Mutating a nanobody against a Roseobacteraceae response regulator

The target was a response regulator from the Roseobacteraceae, or possibly a single domain of one. The binding site lay mainly on helices, with a few residues from neighboring loops. The binder was a nanobody (VHH) of 114 residues. All structures and effects on binding described here were computed rather than measured, and they may be mistaken.

Target sequence: MQITSSYDLNRVFRVLVVDDNAEFRTVLTKQLEKMGGCVESAGEASSFLSKFTTSIFDYDFCIIDLQLPDLYGDKIISWLRESEDYKVCSMPILIITGFPTELAADIRLDGLTTALLSKPYEYSDLKEKVSRLLKGHKRIH

Starting nanobody sequence: QVQLVESGGGLVQAEGSLRLSCLVSGDTSNPFEEGWYRQAPGKQREFVARIIFDVFINYADSVRGRFTISKDNSKKTLYLQMGSLQPEDTAVYYCRLLRRGSYWGQGTQVTVSS

Residues are numbered sequentially along each chain, without an antibody numbering scheme. On the target, the site took in the helical residues Ala45, Ser46, Leu49, Ser50, Thr53, Thr54, Lys75, Ile76, Ser78, Trp79 and Glu82, and the loop residues Asp70, Leu71 and Glu84. The nanobody faced it with its three variable loops, CDR1, CDR2 and CDR3. Each variant carried one mutation and was compared with the reference, the best design up to that point, beginning with the starting nanobody.

Variant 1. Glu33Trp put a large aromatic side chain into CDR1, where the binder's glutamate formed a hydrogen bond with the target's Trp79. The result was a large predicted loss. The variant could not be placed on the target with confidence, so its contacts were unknown. A carboxylate can accept a hydrogen bond from an indole NH, and tryptophan probably could not take over that role.

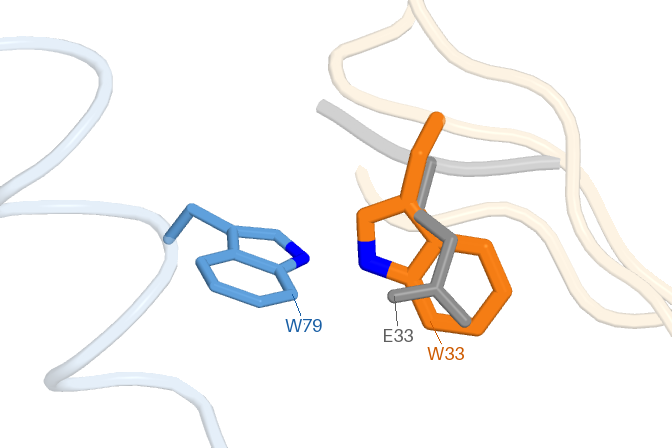
Glu33Trp beside the target's Trp79, with the variant laid onto the reference pose; in the close-ups, the old side chain is gray, the new one orange and target residues blue. These views use one predicted model apiece and draw its polar contacts as dashes; the text counts only contacts that most of the models share.

Variant 2. Arg100Glu reversed a charge in CDR3, at a residue that only grazed the target's Glu82 and Asp106. This variant was a much poorer predicted binder. Glu100 still brushed Glu82 but no longer reached Asp106. Because charges act over a distance, even a marginal residue can matter, and the mutation likely turned attraction to these acidic residues into repulsion.

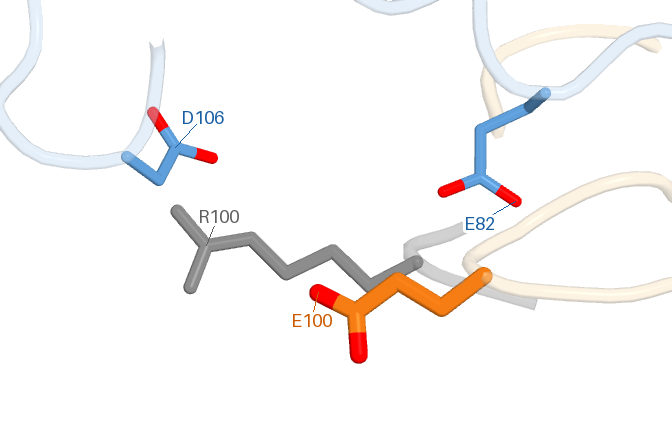
Arg100Glu with the target's Glu82 and Asp106.

Variant 3. Glu33Tyr replaced the binder's hydrogen-bond partner for the target's Trp79 with a phenol. A large predicted loss followed, and no reliable pose emerged. The tyrosine hydroxyl can form hydrogen bonds, but at the end of a rigid ring it may have been unable to sit where the carboxylate had.

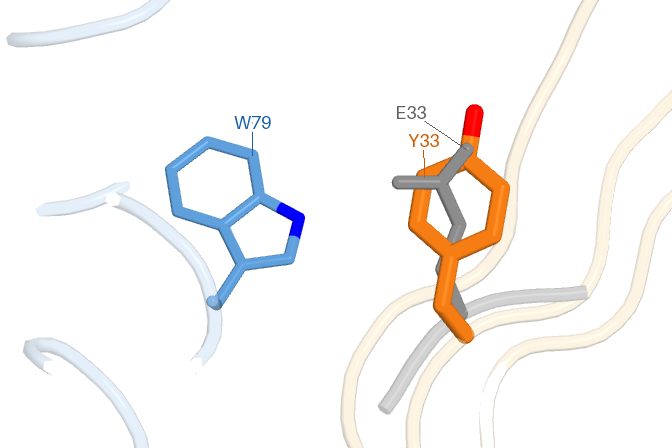
Glu33Tyr and the target's Trp79, with the variant overlaid on the reference pose.

Variant 4. Phe56Ile removed a CDR2 ring that rested against the target's Leu49 and Ser50. The variant was a far poorer predicted binder, and its position on the target was uncertain. Isoleucine is hydrophobic too, but it is shorter and branches close to the backbone, so it probably could not cover the helix surface as a flat ring did.

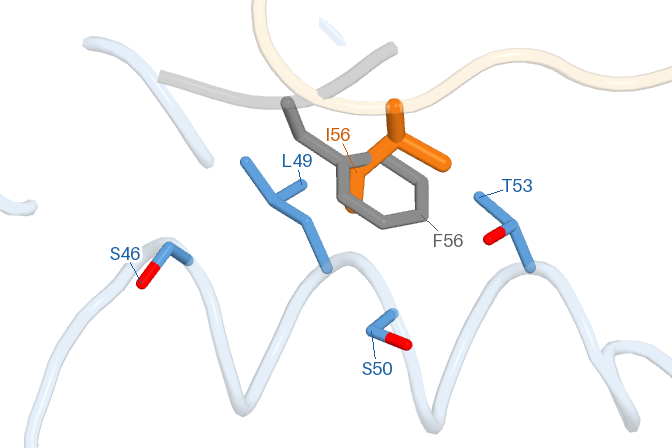
Phe56Ile with the target's Ser46, Leu49, Ser50 and Thr53.

Variant 5. Glu33Leu exchanged the glutamate bonded to the target's Trp79 for a nonpolar residue of similar size. The predicted loss was again large, with no trustworthy model of the complex. Since leucine added little bulk, crowding alone seemed an unlikely explanation for the results at this position, and the missing polar group a more likely one.

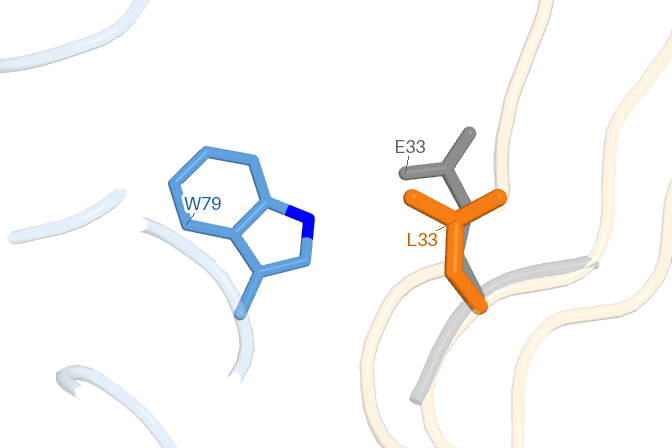
Glu33Leu next to the target's Trp79, with the variant superimposed on the reference pose.

Variant 6. Phe53Gln introduced an amide into CDR2, where the phenylalanine nestled among the target's Leu71, Lys75 and Trp79. This gave a predicted loss. The nanobody adopted a different pose, in which Gln53 lay against Trp79 and hydrogen-bonded to it but had left Leu71 and Lys75. The new bond apparently did not compensate for the nonpolar contact given up.

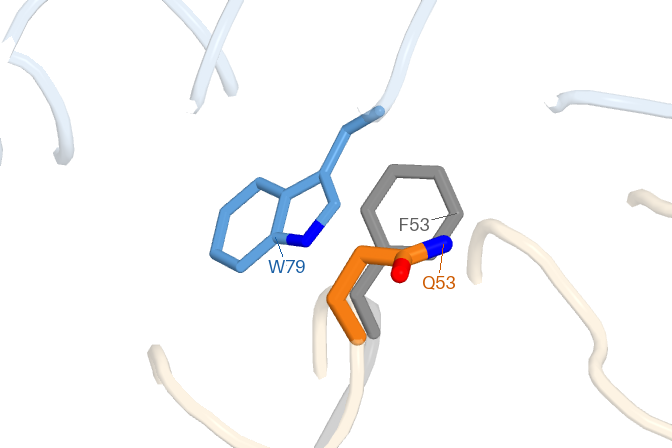
Phe53Gln and the target's Trp79, with the earlier binder laid onto the new pose.

Variant 7. Glu33Lys placed a positive charge where the binder's glutamate had bonded to the target's Trp79. It made a much poorer predicted binder, for which no dependable contacts could be assigned. The lysine ammonium group donates hydrogen bonds but cannot accept them, which suggested that polarity alone was not enough here.

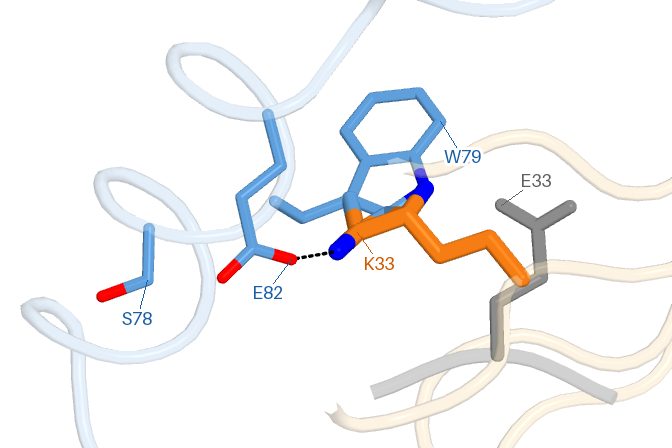
Glu33Lys with the target's Ser78, Trp79 and Glu82.

Variant 8. Glu33Met substituted a flexible, uncharged chain of about the same reach for the glutamate that bonded to the target's Trp79. Here too there was a large predicted loss, and the pose was unresolved. Methionine sulfur is a weak acceptor at best. Taken together, the mutations at position 33 pointed to a need for a good, well-placed acceptor, although the negative charge itself may also have mattered.

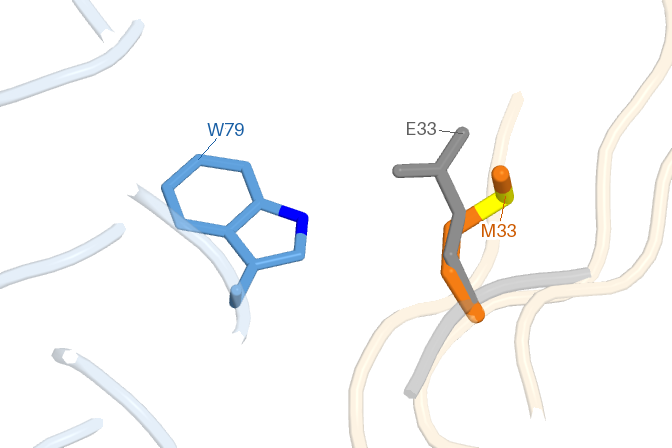
Glu33Met beside the target's Trp79, with the variant placed on the reference pose.

Variant 9. Phe56Tyr added a hydroxyl to the binder ring lying on the target's Leu49 and Ser50. It brought a predicted gain and became the reference. Tyr56 kept both partners. Elsewhere, the binder's Glu33 now also pressed against Trp79, and its Val55 met the target's Ser46. No hydrogen bond appeared for the hydroxyl, so the benefit may have come from slightly closer seating of the loops.

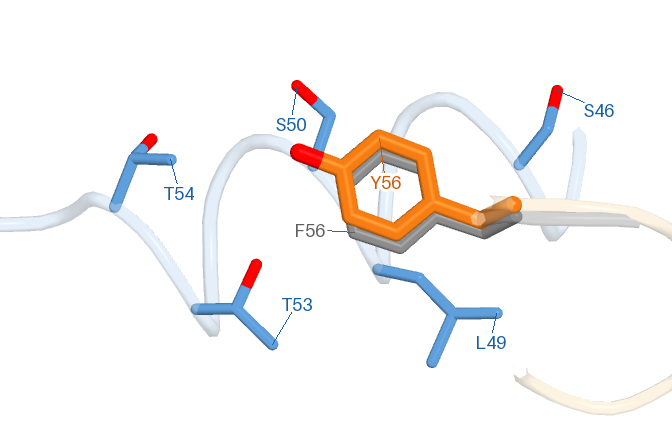
Phe56Tyr with the target's Ser46, Leu49, Ser50, Thr53 and Thr54.

Variant 10. Tyr56Leu swapped that ring, still in contact with the target's Leu49 and Ser50, for an aliphatic side chain. The variant was a poorer predicted binder than the reference. Leu56 touched the same residues, so the contacts alone did not explain the difference. As with isoleucine, the likely shortcoming was the lack of a broad, flat face.

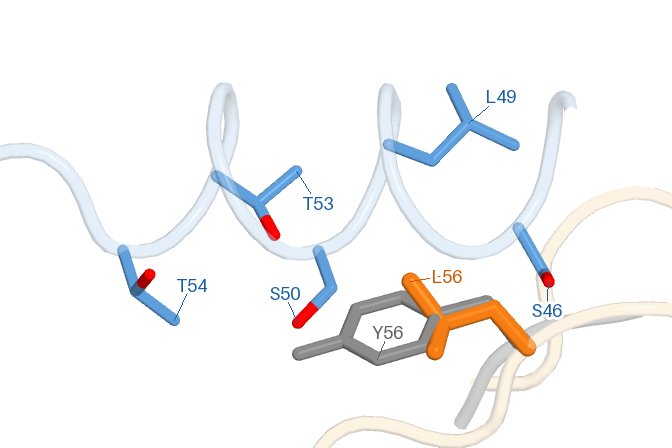
Tyr56Leu among the target's Ser46, Leu49, Ser50, Thr53 and Thr54.

Variant 11. Asn58Asp, made on the Tyr56 design, added a negative charge to a CDR2 residue that had only slight contact with the target's Thr53. This was a better predicted binder, and it took over as the reference. Asp58 remained at the fringe of Thr53, while the binder's Leu98 lost its contact with the target's Glu82. Neither observation accounted for the gain.

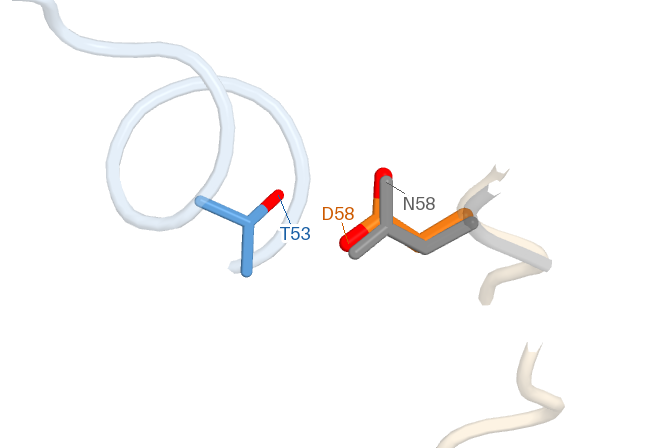
Asn58Asp and the target's Thr53.

Variant 12. Ile52Thr made a CDR2 side chain smaller and more polar where it lay against the target's Leu49 and Trp79. The outcome was a large predicted loss, without a credible pose. Threonine keeps the branching of isoleucine, but it probably left space unfilled and set a hydroxyl against a hydrophobic surface.

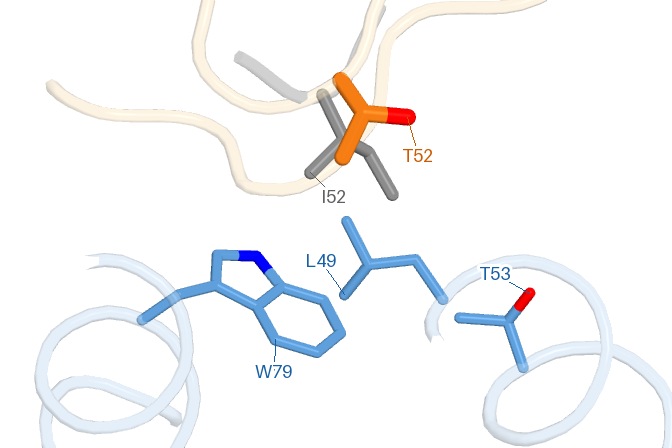
Ile52Thr with the target's Leu49, Thr53 and Trp79.

Variant 13. Phe53Leu replaced the binder ring among the target's Leu71, Lys75 and Trp79 with a smaller hydrophobic group. A predicted gain resulted, and the mutation joined Tyr56 and Asp58 in the reference. Leu53 retained those partners and also reached Ile76, while the binder's Val55 gained contact with Leu71. Set beside the glutamine variant, this suggested that the recess favored a nonpolar residue, and that a compact one could settle further into it.

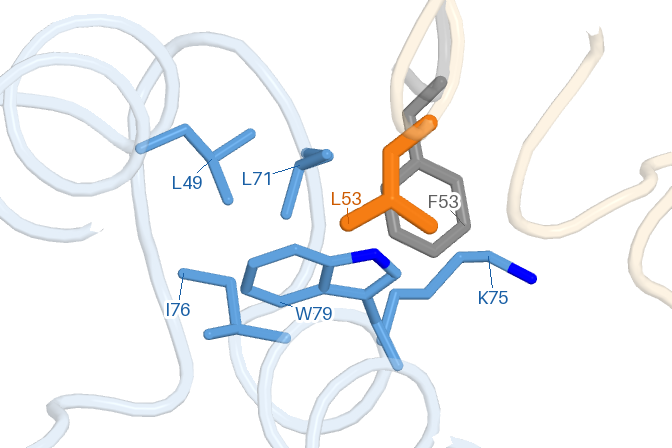
Phe53Leu with the target's Leu49, Leu71, Lys75, Ile76 and Trp79.

Variant 14. Tyr56Lys put a flexible, charged chain in place of the binder ring covering the target's Leu49 and Ser50. It was a far poorer predicted binder, and its placement was too uncertain to interpret. Lysine lacked the ring common to the favored residues at this position, and it may also have been costly to hold its charge near Leu49.

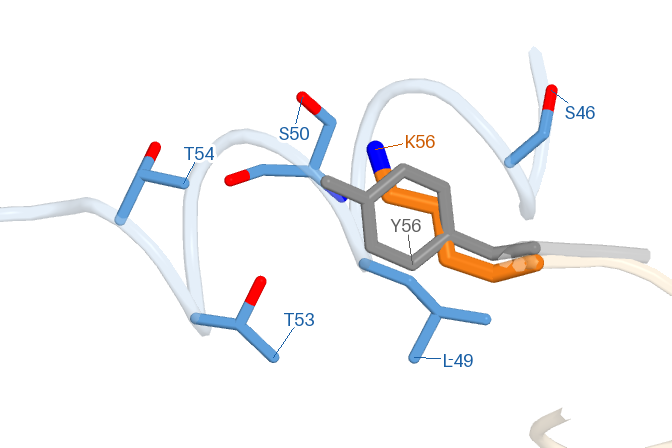
Tyr56Lys and the target's Ser46, Leu49, Ser50, Thr53 and Thr54, with the variant laid over the reference pose.

Variant 15. Ile52Trp greatly enlarged the binder side chain in contact with the target's Leu49 and Trp79. This produced a large predicted loss, and no convincing complex was obtained. The indole was probably too bulky for the space. With threonine also disfavored, position 52 appeared to need both nonpolar character and a close match in size.

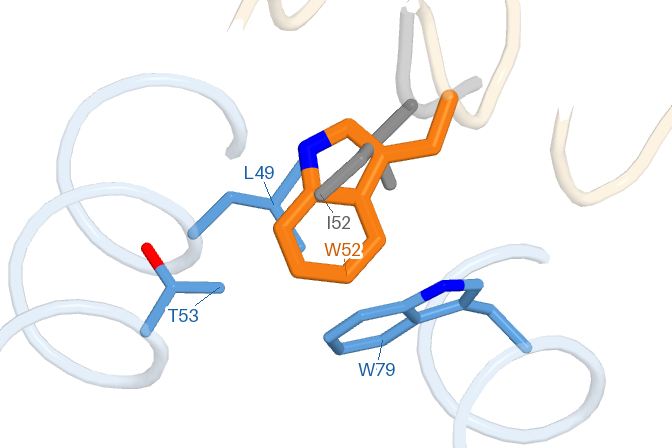
Ile52Trp with the target's Leu49, Thr53 and Trp79, the variant overlaid on the reference pose.

Variant 16. Phe32Ser removed a CDR1 ring that, in the current reference, leaned on the target's Ser78, Trp79 and Glu82. Predicted binding was essentially unchanged, and the mutation was not kept. Ser32 touched Trp79 and hydrogen-bonded to Glu82. The binder's Leu98 regained contact with Glu82, while Gly101 lost its backbone hydrogen bond to that residue. These changes may have roughly canceled.

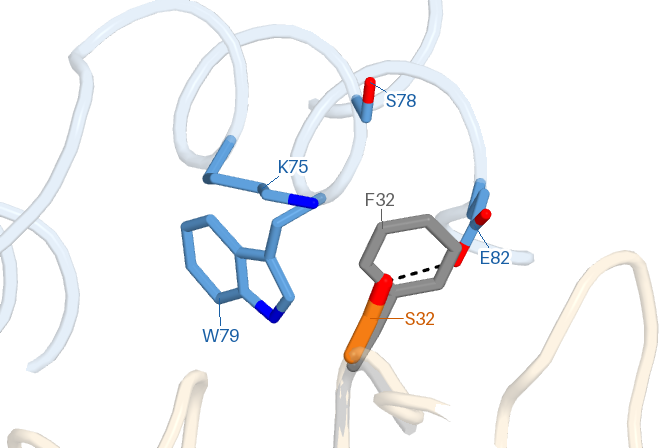
Phe32Ser with the target's Lys75, Ser78, Trp79 and Glu82.

The best design overall was variant 13, which combined Phe53Leu, Phe56Tyr and Asn58Asp. It was a far better predicted binder than the starting nanobody, and its interface was modeled with confidence.

Final nanobody sequence: QVQLVESGGGLVQAEGSLRLSCLVSGDTSNPFEEGWYRQAPGKQREFVARIILDVYIDYADSVRGRFTISKDNSKKTLYLQMGSLQPEDTAVYYCRLLRRGSYWGQGTQVTVSS

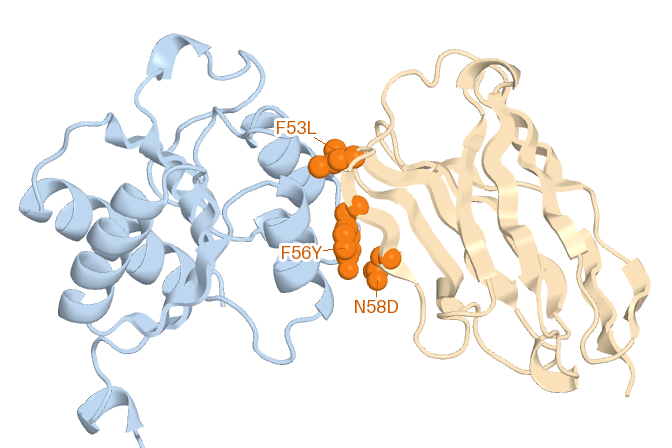
The whole final complex, with the target in pale blue, the binder in pale orange and the side chains that differ from the start as orange spheres.

The predictions favored a binder that fitted closely around the target's Trp79 and the hydrophobic residues near it. Binder position 33 called for glutamate, hydrogen-bonded to Trp79, and position 52 for a medium-sized hydrophobe, isoleucine, against Leu49 and Trp79. Position 53 did best with leucine among Leu71, Lys75, Ile76 and Trp79. Position 56 preferred an aromatic ring over Leu49 and Ser50, tyrosine more than phenylalanine. Aspartate was favored over asparagine at 58 for no evident reason, while position 32 accepted either phenylalanine or serine.

In the final model, the binder's Val55 also lay against the target's Ser46, Asp70 and Leu71, and CDR3 met the acidic edge of the site. There the backbone of Gly101 bonded to Glu82, Arg96 formed a salt bridge with Glu84, and Ser102 hydrogen-bonded to Glu84, although none of these binder residues was tested by mutation. The predictions argued against aromatic, aliphatic or basic replacements at 33, a small polar or very bulky residue at 52, a polar amide at 53, loss of the ring at 56, and a negative charge at 100 near the target's Glu82 and Asp106.